# Side-chain recognition between a nanobody and ribosomal protein uS4c

The target was the S4 RNA-binding domain of small ribosomal subunit protein uS4c from Euglena gracilis.

Target sequence: MRLDNIVHRIGFAPTIMAAKQLINHGHICVDDKVINIPSFICQPKSIIKPKKSTVSENVIQKNIESKEL

Starting nanobody, numbered sequentially along the chain: EVQLVESGGGLVQPGGSLRLSCAASGFDMSKALLSWVRQAPGKGLEWVATISSSGHEIDYVDSVKGRFTISRDNAKKSLYLQMNSLRAEDTAVYYCAAFIPISPDSGYLIYFRGQGTLVTVSS

This is the structural model for those sequences.
Amino acid sequence: MRLDNIVHRIGFAPTIMAAKQLINHGHICVDDKVINIPSFICQPKSIIKPKKSTVSENVIQKNIESKEL
Amino acid sequence: EVQLVESGGGLVQPGGSLRLSCAASGFDMSKALLSWVRQAPGKGLEWVATISSSGHEIDYVDSVKGRFTISRDNAKKSLYLQMNSLRAEDTAVYYCAAFIPISPDSGYLIYFRGQGTLVTVSS
């Protein structure tokens, strides 16, 4: 499943275009690696999380607050 | 062990209906975001529908809006996809997908996907 779809659908971004921007700007980690390619194919059992930084966590937390999981 | 097992696929004529089920085990389904994704022959995975953990937020890809209905029953640990007015372009392997919080409030999600069930829409 493409990372940009995952990021959008889990609520880290409000649109697919916003999800691509978050990924391109290095705000998303897959298995503890920053992945900056929106078309990255995530395998089952991958762990998806925000990059541990104040900027990344604040942007994503704001998006999560407008949506439930 | 997390398991997602899809069922209900088969051969159906255009205009027909099918109901897919996904049996979930090994995790607290009430805390997971659930989706249906599909893969048509020779194509990549396409997202079809998503339902939030509470069931209150639901979204569909435009090509299936008005024809497909996603639902969940947390007590039965099941996810469903009701597919009506089926078209040849809906022919695909349909997968159940889950995004499960690793712990409360962590913000970390683990992705799981089942083995799939084949839906063939043909005359």
């Amino acid at each position: 499943m493409r990372l940009d779809n995952i990021v959008h659908r889990i609520g880290f971004a409000p649109t697919i275009m916003a999800a691509k921007q978050l990924i391109n700007h290095g705000h998303i980690c897959v298995d503890d690696k920053v992945i900056n390619i929106p078309s990255f194919i995530c395998q089952p059992k991958s762990i998806i999380k925000p990059k541990k930084s104040t900027v990344s966590e604040n942007v994503i937390q704001k998006n999560i607050e407008s949506k439930e999981l | 062990e997390v398991q997602l097992v899809e069922s209900g696929g088969g051969l159906v004529q255009p205009g027909g209906s099918l109901r897919l089920s996904c049996a979930a085990s090994g995790f607290d389904m009430s805390k997971a975001l659930l989706s249906w994704v599909r893969q048509a022959p020779g194509k990549g995975l396409e997202w079809v529908a998503t339902i939030s953990s509470s069931g209150h937020e639901i979204d569909y890809v435009d090509s299936v809006k008005g024809r497909f209905t996603i639902s969940r029953d947390n007590a039965k640990k099941s996810l469903y996809l009701q597919m009506n007015s089926l078209r040849a372009e809906d022919t695909a392997v349909y997968y159940c997908a889950a995004f499960i919080p690793i712990s409360p409030d962590s913000g970390y999600l683990i992705y799981f996907r089942g083995q799939g069930t084949l839906v063939t829409v043909s005359s």

All structures and effects on binding were computed rather than measured, and are at best plausible estimates.

## 1. H56K

Adding H56K to the binder was predicted to make no difference to binding. In CDR2, histidine had only grazed target E68, and lysine found no lasting partner despite its complementary charge. The starting nanobody remained the template, the best design so far.

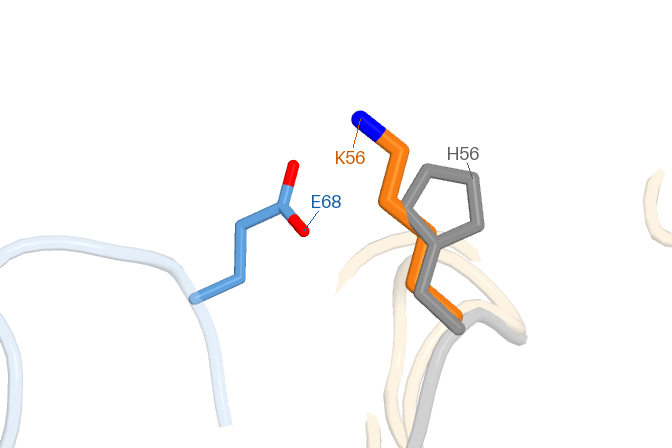
H56K beside target E68, with the old side chain gray, the new one orange and the target blue. Each close-up shows one of several predicted models, with close polar atoms joined by dashes; some don't hold up in repeat predictions, and the text doesn't count them.

## 2. L33F/E57R

For L33F/E57R, the predicted outcome was a loss of affinity. L33 in CDR1 had rested against target L69, and E57 in CDR2 against target E68. The variant could not be placed reliably, and neither edit could be blamed alone.

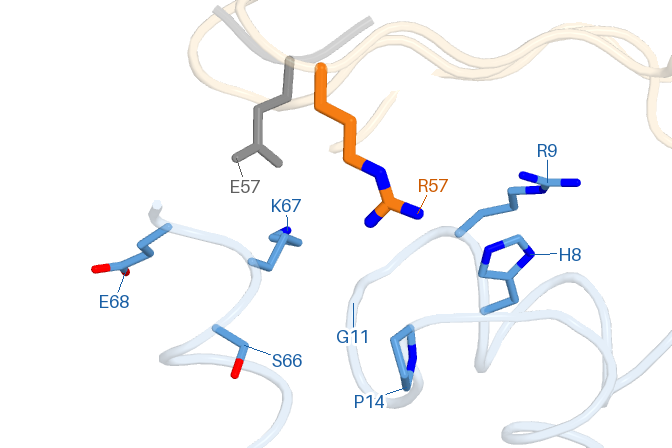
E57R amid target residues including R9, S66, K67 and E68.

## 3. E57Q

The E57Q variant's modelled affinity was maintained. Glutamine still packed against target E68 and removed a close pairing of negative charges, but the backbone hydrogen bond to that residue disappeared. The two effects may have cancelled, and the template kept E57.

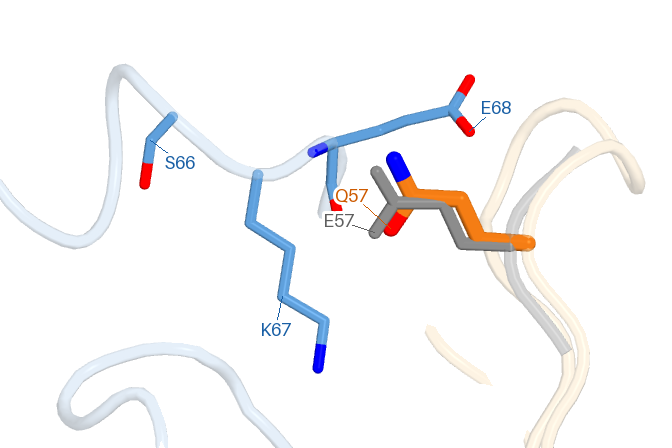
E57Q with target S66, K67 and E68.

## 4. L33W

With L33W applied, binding was expected to go down. The binder's leucine had packed against target L69, whereas tryptophan left the pose uncertain. An indole ring may have been too bulky for this part of CDR1.

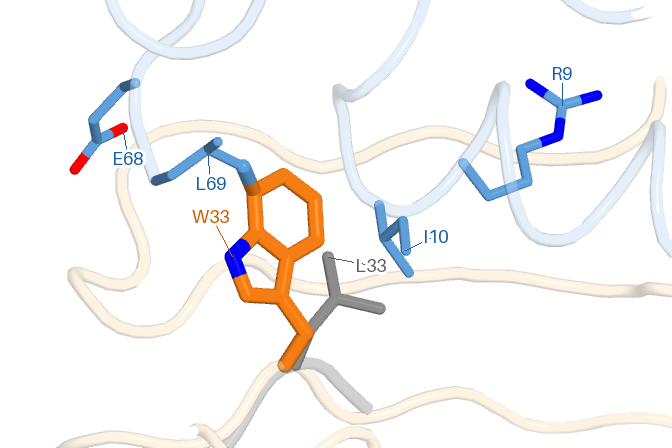
L33W with target R9, I10, E68 and L69.

## 5. E57K

Introducing E57K weakened predicted binding. Lysine might have turned the repulsion between binder E57 and target E68 into attraction, but no dependable pose emerged to support that pairing. The contacts left the loss unexplained.

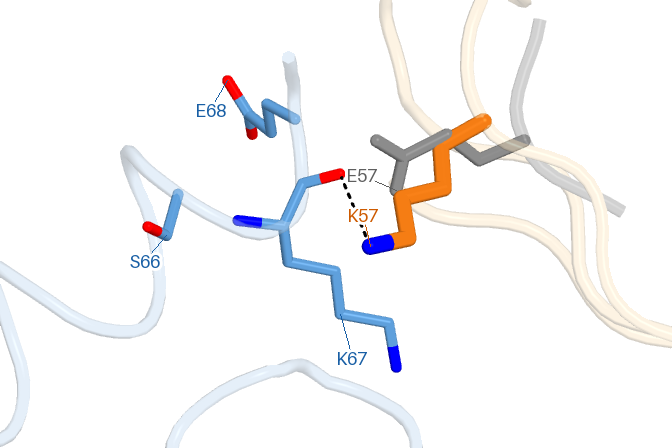
E57K near target S66, K67 and E68.

## 6. Y108L

For Y108L, the computed result was lower affinity. The CDR3 tyrosine had lain against target K49, as aromatic rings often do along a lysine's carbon chain. The leucine variant's placement was uncertain, so the cause remained unclear.

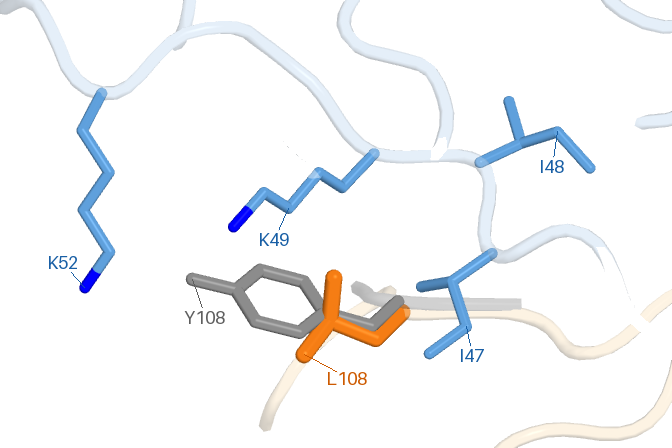
Y108L laid onto the template's pose, with target I47, I48, K49 and K52.

## 7. I102M

The I102M variant's predicted affinity decreased sharply. I102 in CDR3 had made a hydrophobic contact with I47 on a target strand, and methionine gave no trustworthy pose. Since both side chains are nonpolar, isoleucine's branched, less flexible shape probably mattered.

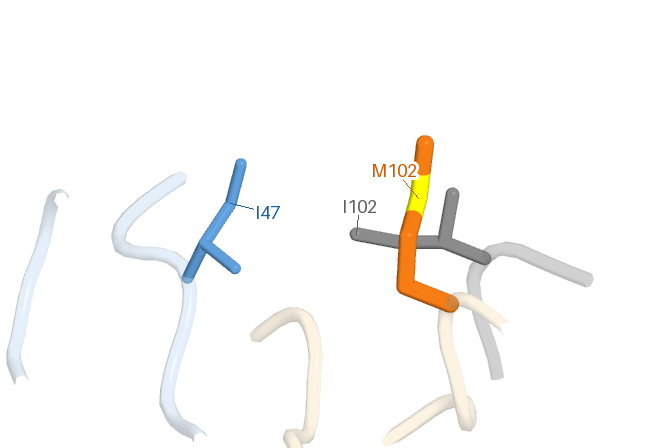
I102M superimposed on the template's pose, beside target I47.

## 8. S52V

When S52V was applied, modelled binding went down. S52 in CDR2 had nestled against target E68 and hydrogen-bonded to it. Valine has no hydroxyl to offer a carboxylate, a plausible reason for the loss, although the variant's own geometry was unresolved.

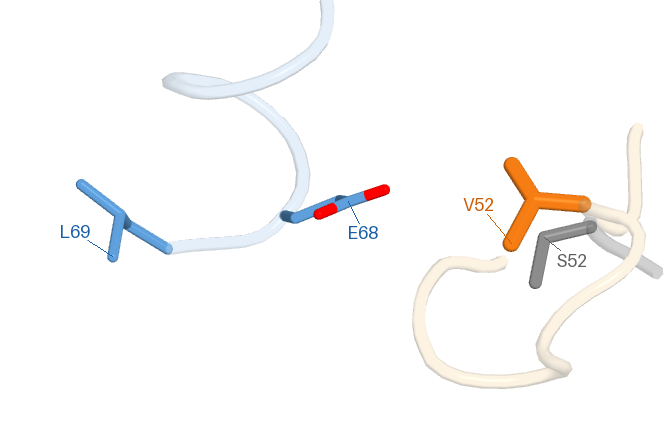
S52V with target E68 and L69.

## 9. I102V/Y111Q

Adding I102V/Y111Q made predicted binding much weaker. In CDR3, I102 had touched target I47, while Y111 had covered target M1, C42, Q43 and P44 and formed backbone hydrogen bonds with target K45 and S46. The smaller replacements presumably sacrificed packing, but the pose was unreliable and their effects could not be separated.

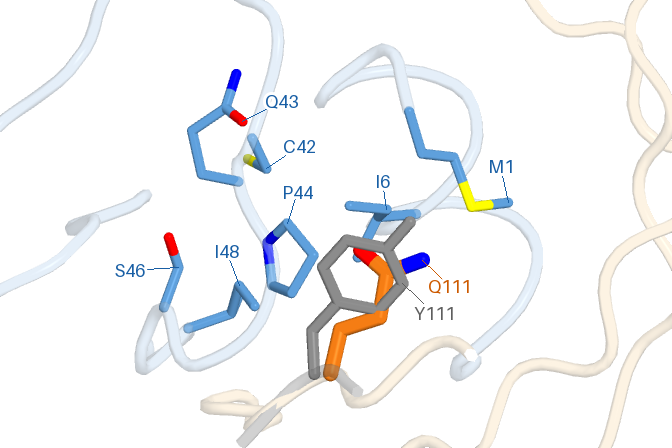
Y111Q laid onto the template's pose, with target residues including M1, C42, Q43 and P44.

## 10. F99R/P101L

For F99R/P101L, the prediction was a large loss of affinity. In CDR3, F99 had packed against target M1, I6 and I10, and P101 against target L69. No convincing complex emerged. Placing a charge against that nonpolar patch could have been costly, though this step isolated neither edit.

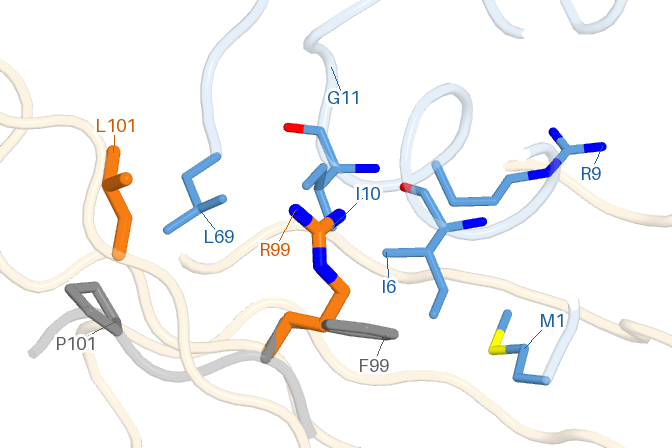
F99R/P101L overlaid on the template's pose, with target residues including M1, I6, I10 and L69.

## 11. G107N

The G107N variant's computed affinity increased greatly. Glycine in CDR3 had only skimmed target F12, I48, K49 and P50. Asparagine packed against target F12, P50 and I64 and hydrogen-bonded to target Q61, while binder Y108 gained contact with target P50. The side chain apparently filled vacant space and found a polar partner for its amide. This variant became the template.

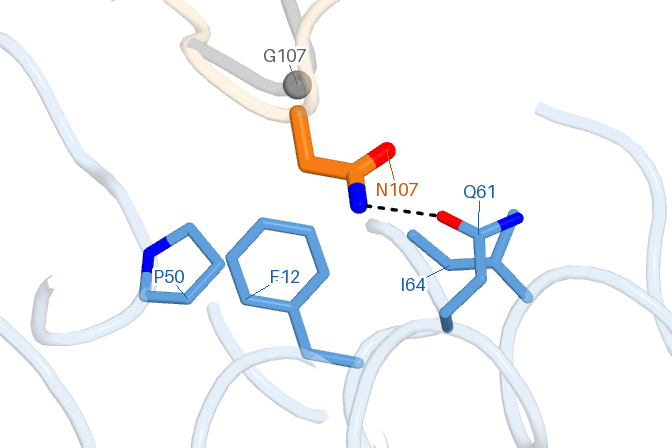
G107N with target F12, P50, Q61 and I64.

## 12. Y108S

With Y108S applied, binding was predicted to go up. Tyrosine had leaned on target K49 and P50, whereas serine merely brushed target I47, I48 and K49. Reduced packing did not explain the gain. A small polar residue may have suited the loop where leucine had not, although leucine was tried before N107 was present. Y108S was carried forward.

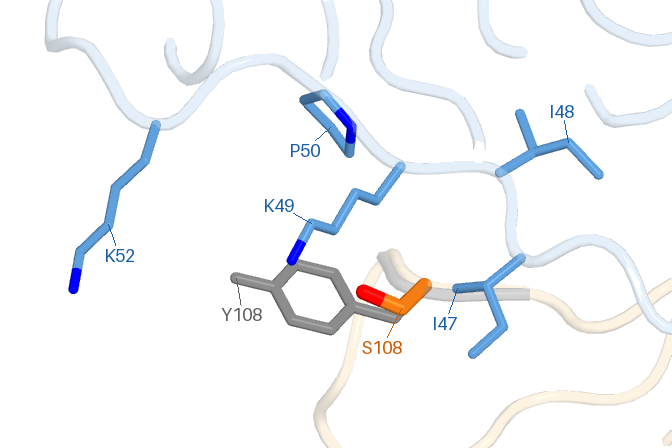
Y108S among target I47, I48, K49, P50 and K52.

## 13. T50D/L109I

Adding T50D/L109I was expected to make binding tighter. In CDR2, T50 had scarcely reached target R9, but aspartate formed a salt bridge with it, joining binder D59. In CDR3, I109 preserved leucine's packing against target I10 and L69 and its backbone hydrogen bond with target I48, and also reached target F12.

Elsewhere, binder L33 gained contact with target I10 and binder S54 a backbone hydrogen bond to target E68, while framework W47 lost touch with target M1. Charge pairing, hydrophobic fit or both could have been responsible. Both edits entered the template.

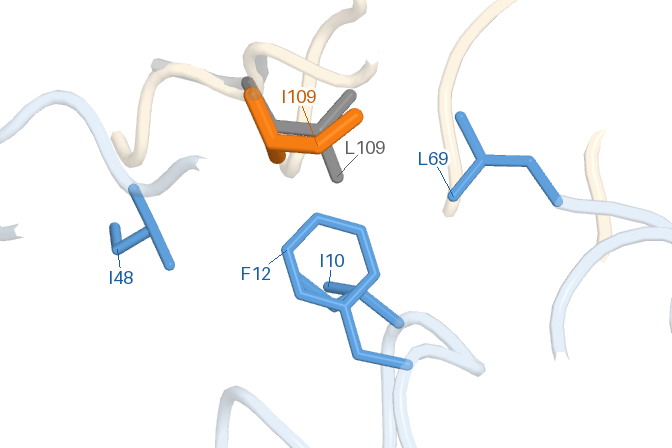
L109I with target I10, F12, I48 and L69.

## 14. K31N

For K31N, the predicted outcome was essentially unchanged affinity. Lysine and asparagine alike made only glancing contact with target L69, suggesting a peripheral role for this CDR1 position. Binder I109 lost its packing against target L69 at no evident cost. The edit was not retained.

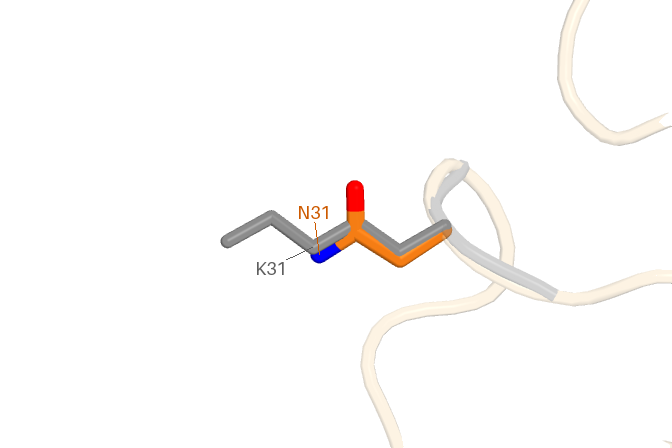
K31N, with no target residue close enough to be drawn.

## 15. S53D

The S53D variant's modelled affinity decreased. S53 in CDR2 had hydrogen-bonded to the backbone of target L69 through both its main chain and its hydroxyl, but aspartate held no stable contact. Binder L33 also lost target I10 and L69, and binder S52 its hydrogen bond to target E68. The added negative charge may have repelled the target's acidic tail.

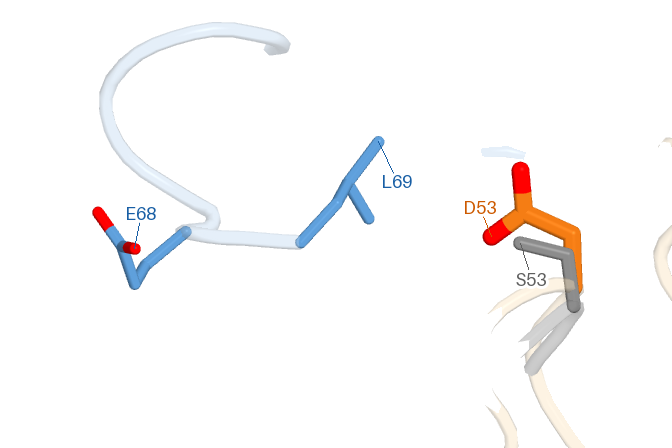
S53D beside target E68 and L69.

## 16. D50W/Y111R

When D50W/Y111R was applied, computed binding fell steeply. The edits removed both an aspartate paired with target R9 and an aromatic ring lying against target M1, Q43 and P44. Either loss might have been damaging, and the pose was too uncertain to assign new contacts.

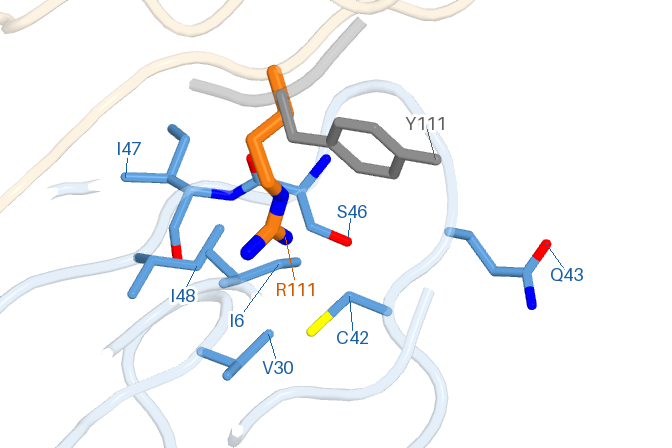
Y111R laid onto the template's pose, with target residues including I6, C42, Q43 and S46.

## 17. L33F/I109W

Introducing L33F/I109W made predicted binding far weaker. Binder L33 had touched target R9, I10 and L69, of which phenylalanine kept only R9. Binder W109 retained target I10, F12 and the backbone bond to I48, but lost target L69. Binder S52 also parted from target E68, and framework L45 from target M1. Together, the larger rings may have crowded out the target's tail.

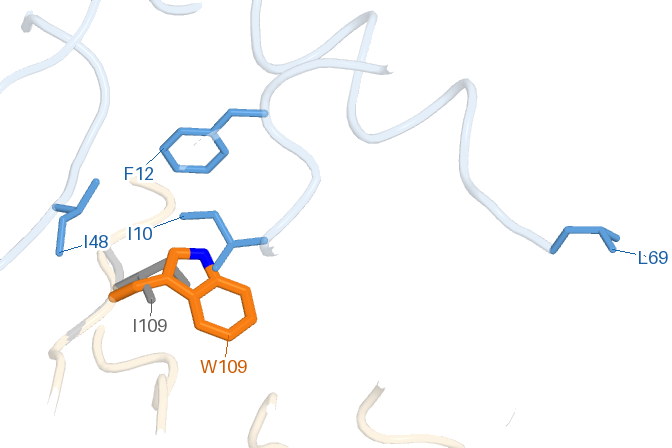
I109W with target I10, F12, I48 and L69.

## 18. P101L

For P101L, the predicted outcome was a gain of affinity. Proline had packed against target L69 and leucine hardly met it, so direct contacts did not account for the gain. Releasing proline's backbone constraint may have helped CDR3 settle. The result pointed to F99R as the likelier liability in step 10, though the templates differed. P101L was kept.

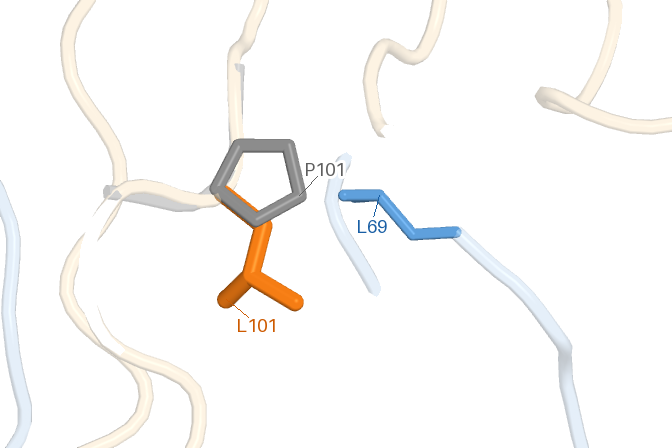
P101L beside target L69.

## What the predictions favored

The best design carried T50D/P101L/G107N/Y108S/L109I. Its interface was modelled with confidence, and its predicted binding was far better than that of the starting nanobody.

Final sequence: EVQLVESGGGLVQPGGSLRLSCAASGFDMSKALLSWVRQAPGKGLEWVADISSSGHEIDYVDSVKGRFTISRDNAKKSLYLQMNSLRAEDTAVYYCAAFILISPDSNSIIYFRGQGTLVTVSS

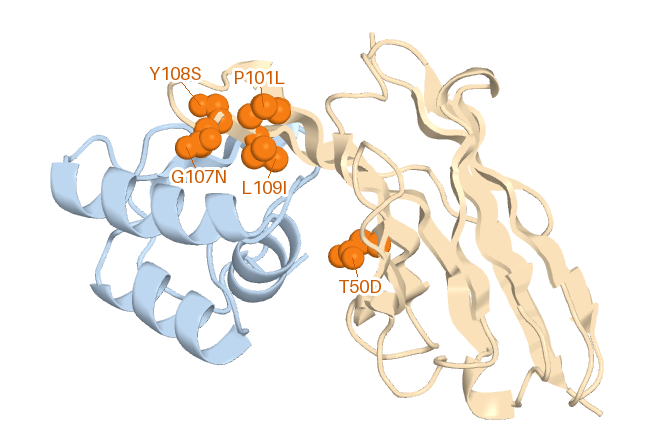
The final complex, with the target pale blue, the binder pale orange and the side chains that differ from the start as orange spheres.

The predictions favored a binder whose CDR3 paired with the target's K45–I48 strand through the backbones of residues 109 and 111. Nonpolar packing surrounded this pairing: aromatic F99 against target M1, I6 and I10, aromatic Y111 against target M1 and C42–P44, and branched I102 and I109 against target I47 and I10, respectively. Asparagine at binder position 107, reaching target Q61 and its hydrophobic neighbors, gave the largest predicted gain. Serine at 108 and leucine at 101 were preferred for less evident reasons.

In CDR2, the favored chemistry was polar: acidic D50 and D59 for target R9, and serines at 52, 53 and 54 for hydrogen bonds to target E68 and L69. In CDR1, leucine suited position 33.

The predictions disfavored binders with tryptophan at 33, valine at 52, aspartate at 53, lysine at 57, methionine at 102 or leucine at 108. They also argued against replacing the aromatics at 99 and 111 or placing tryptophan at 50 or 109, although that evidence came only from paired edits.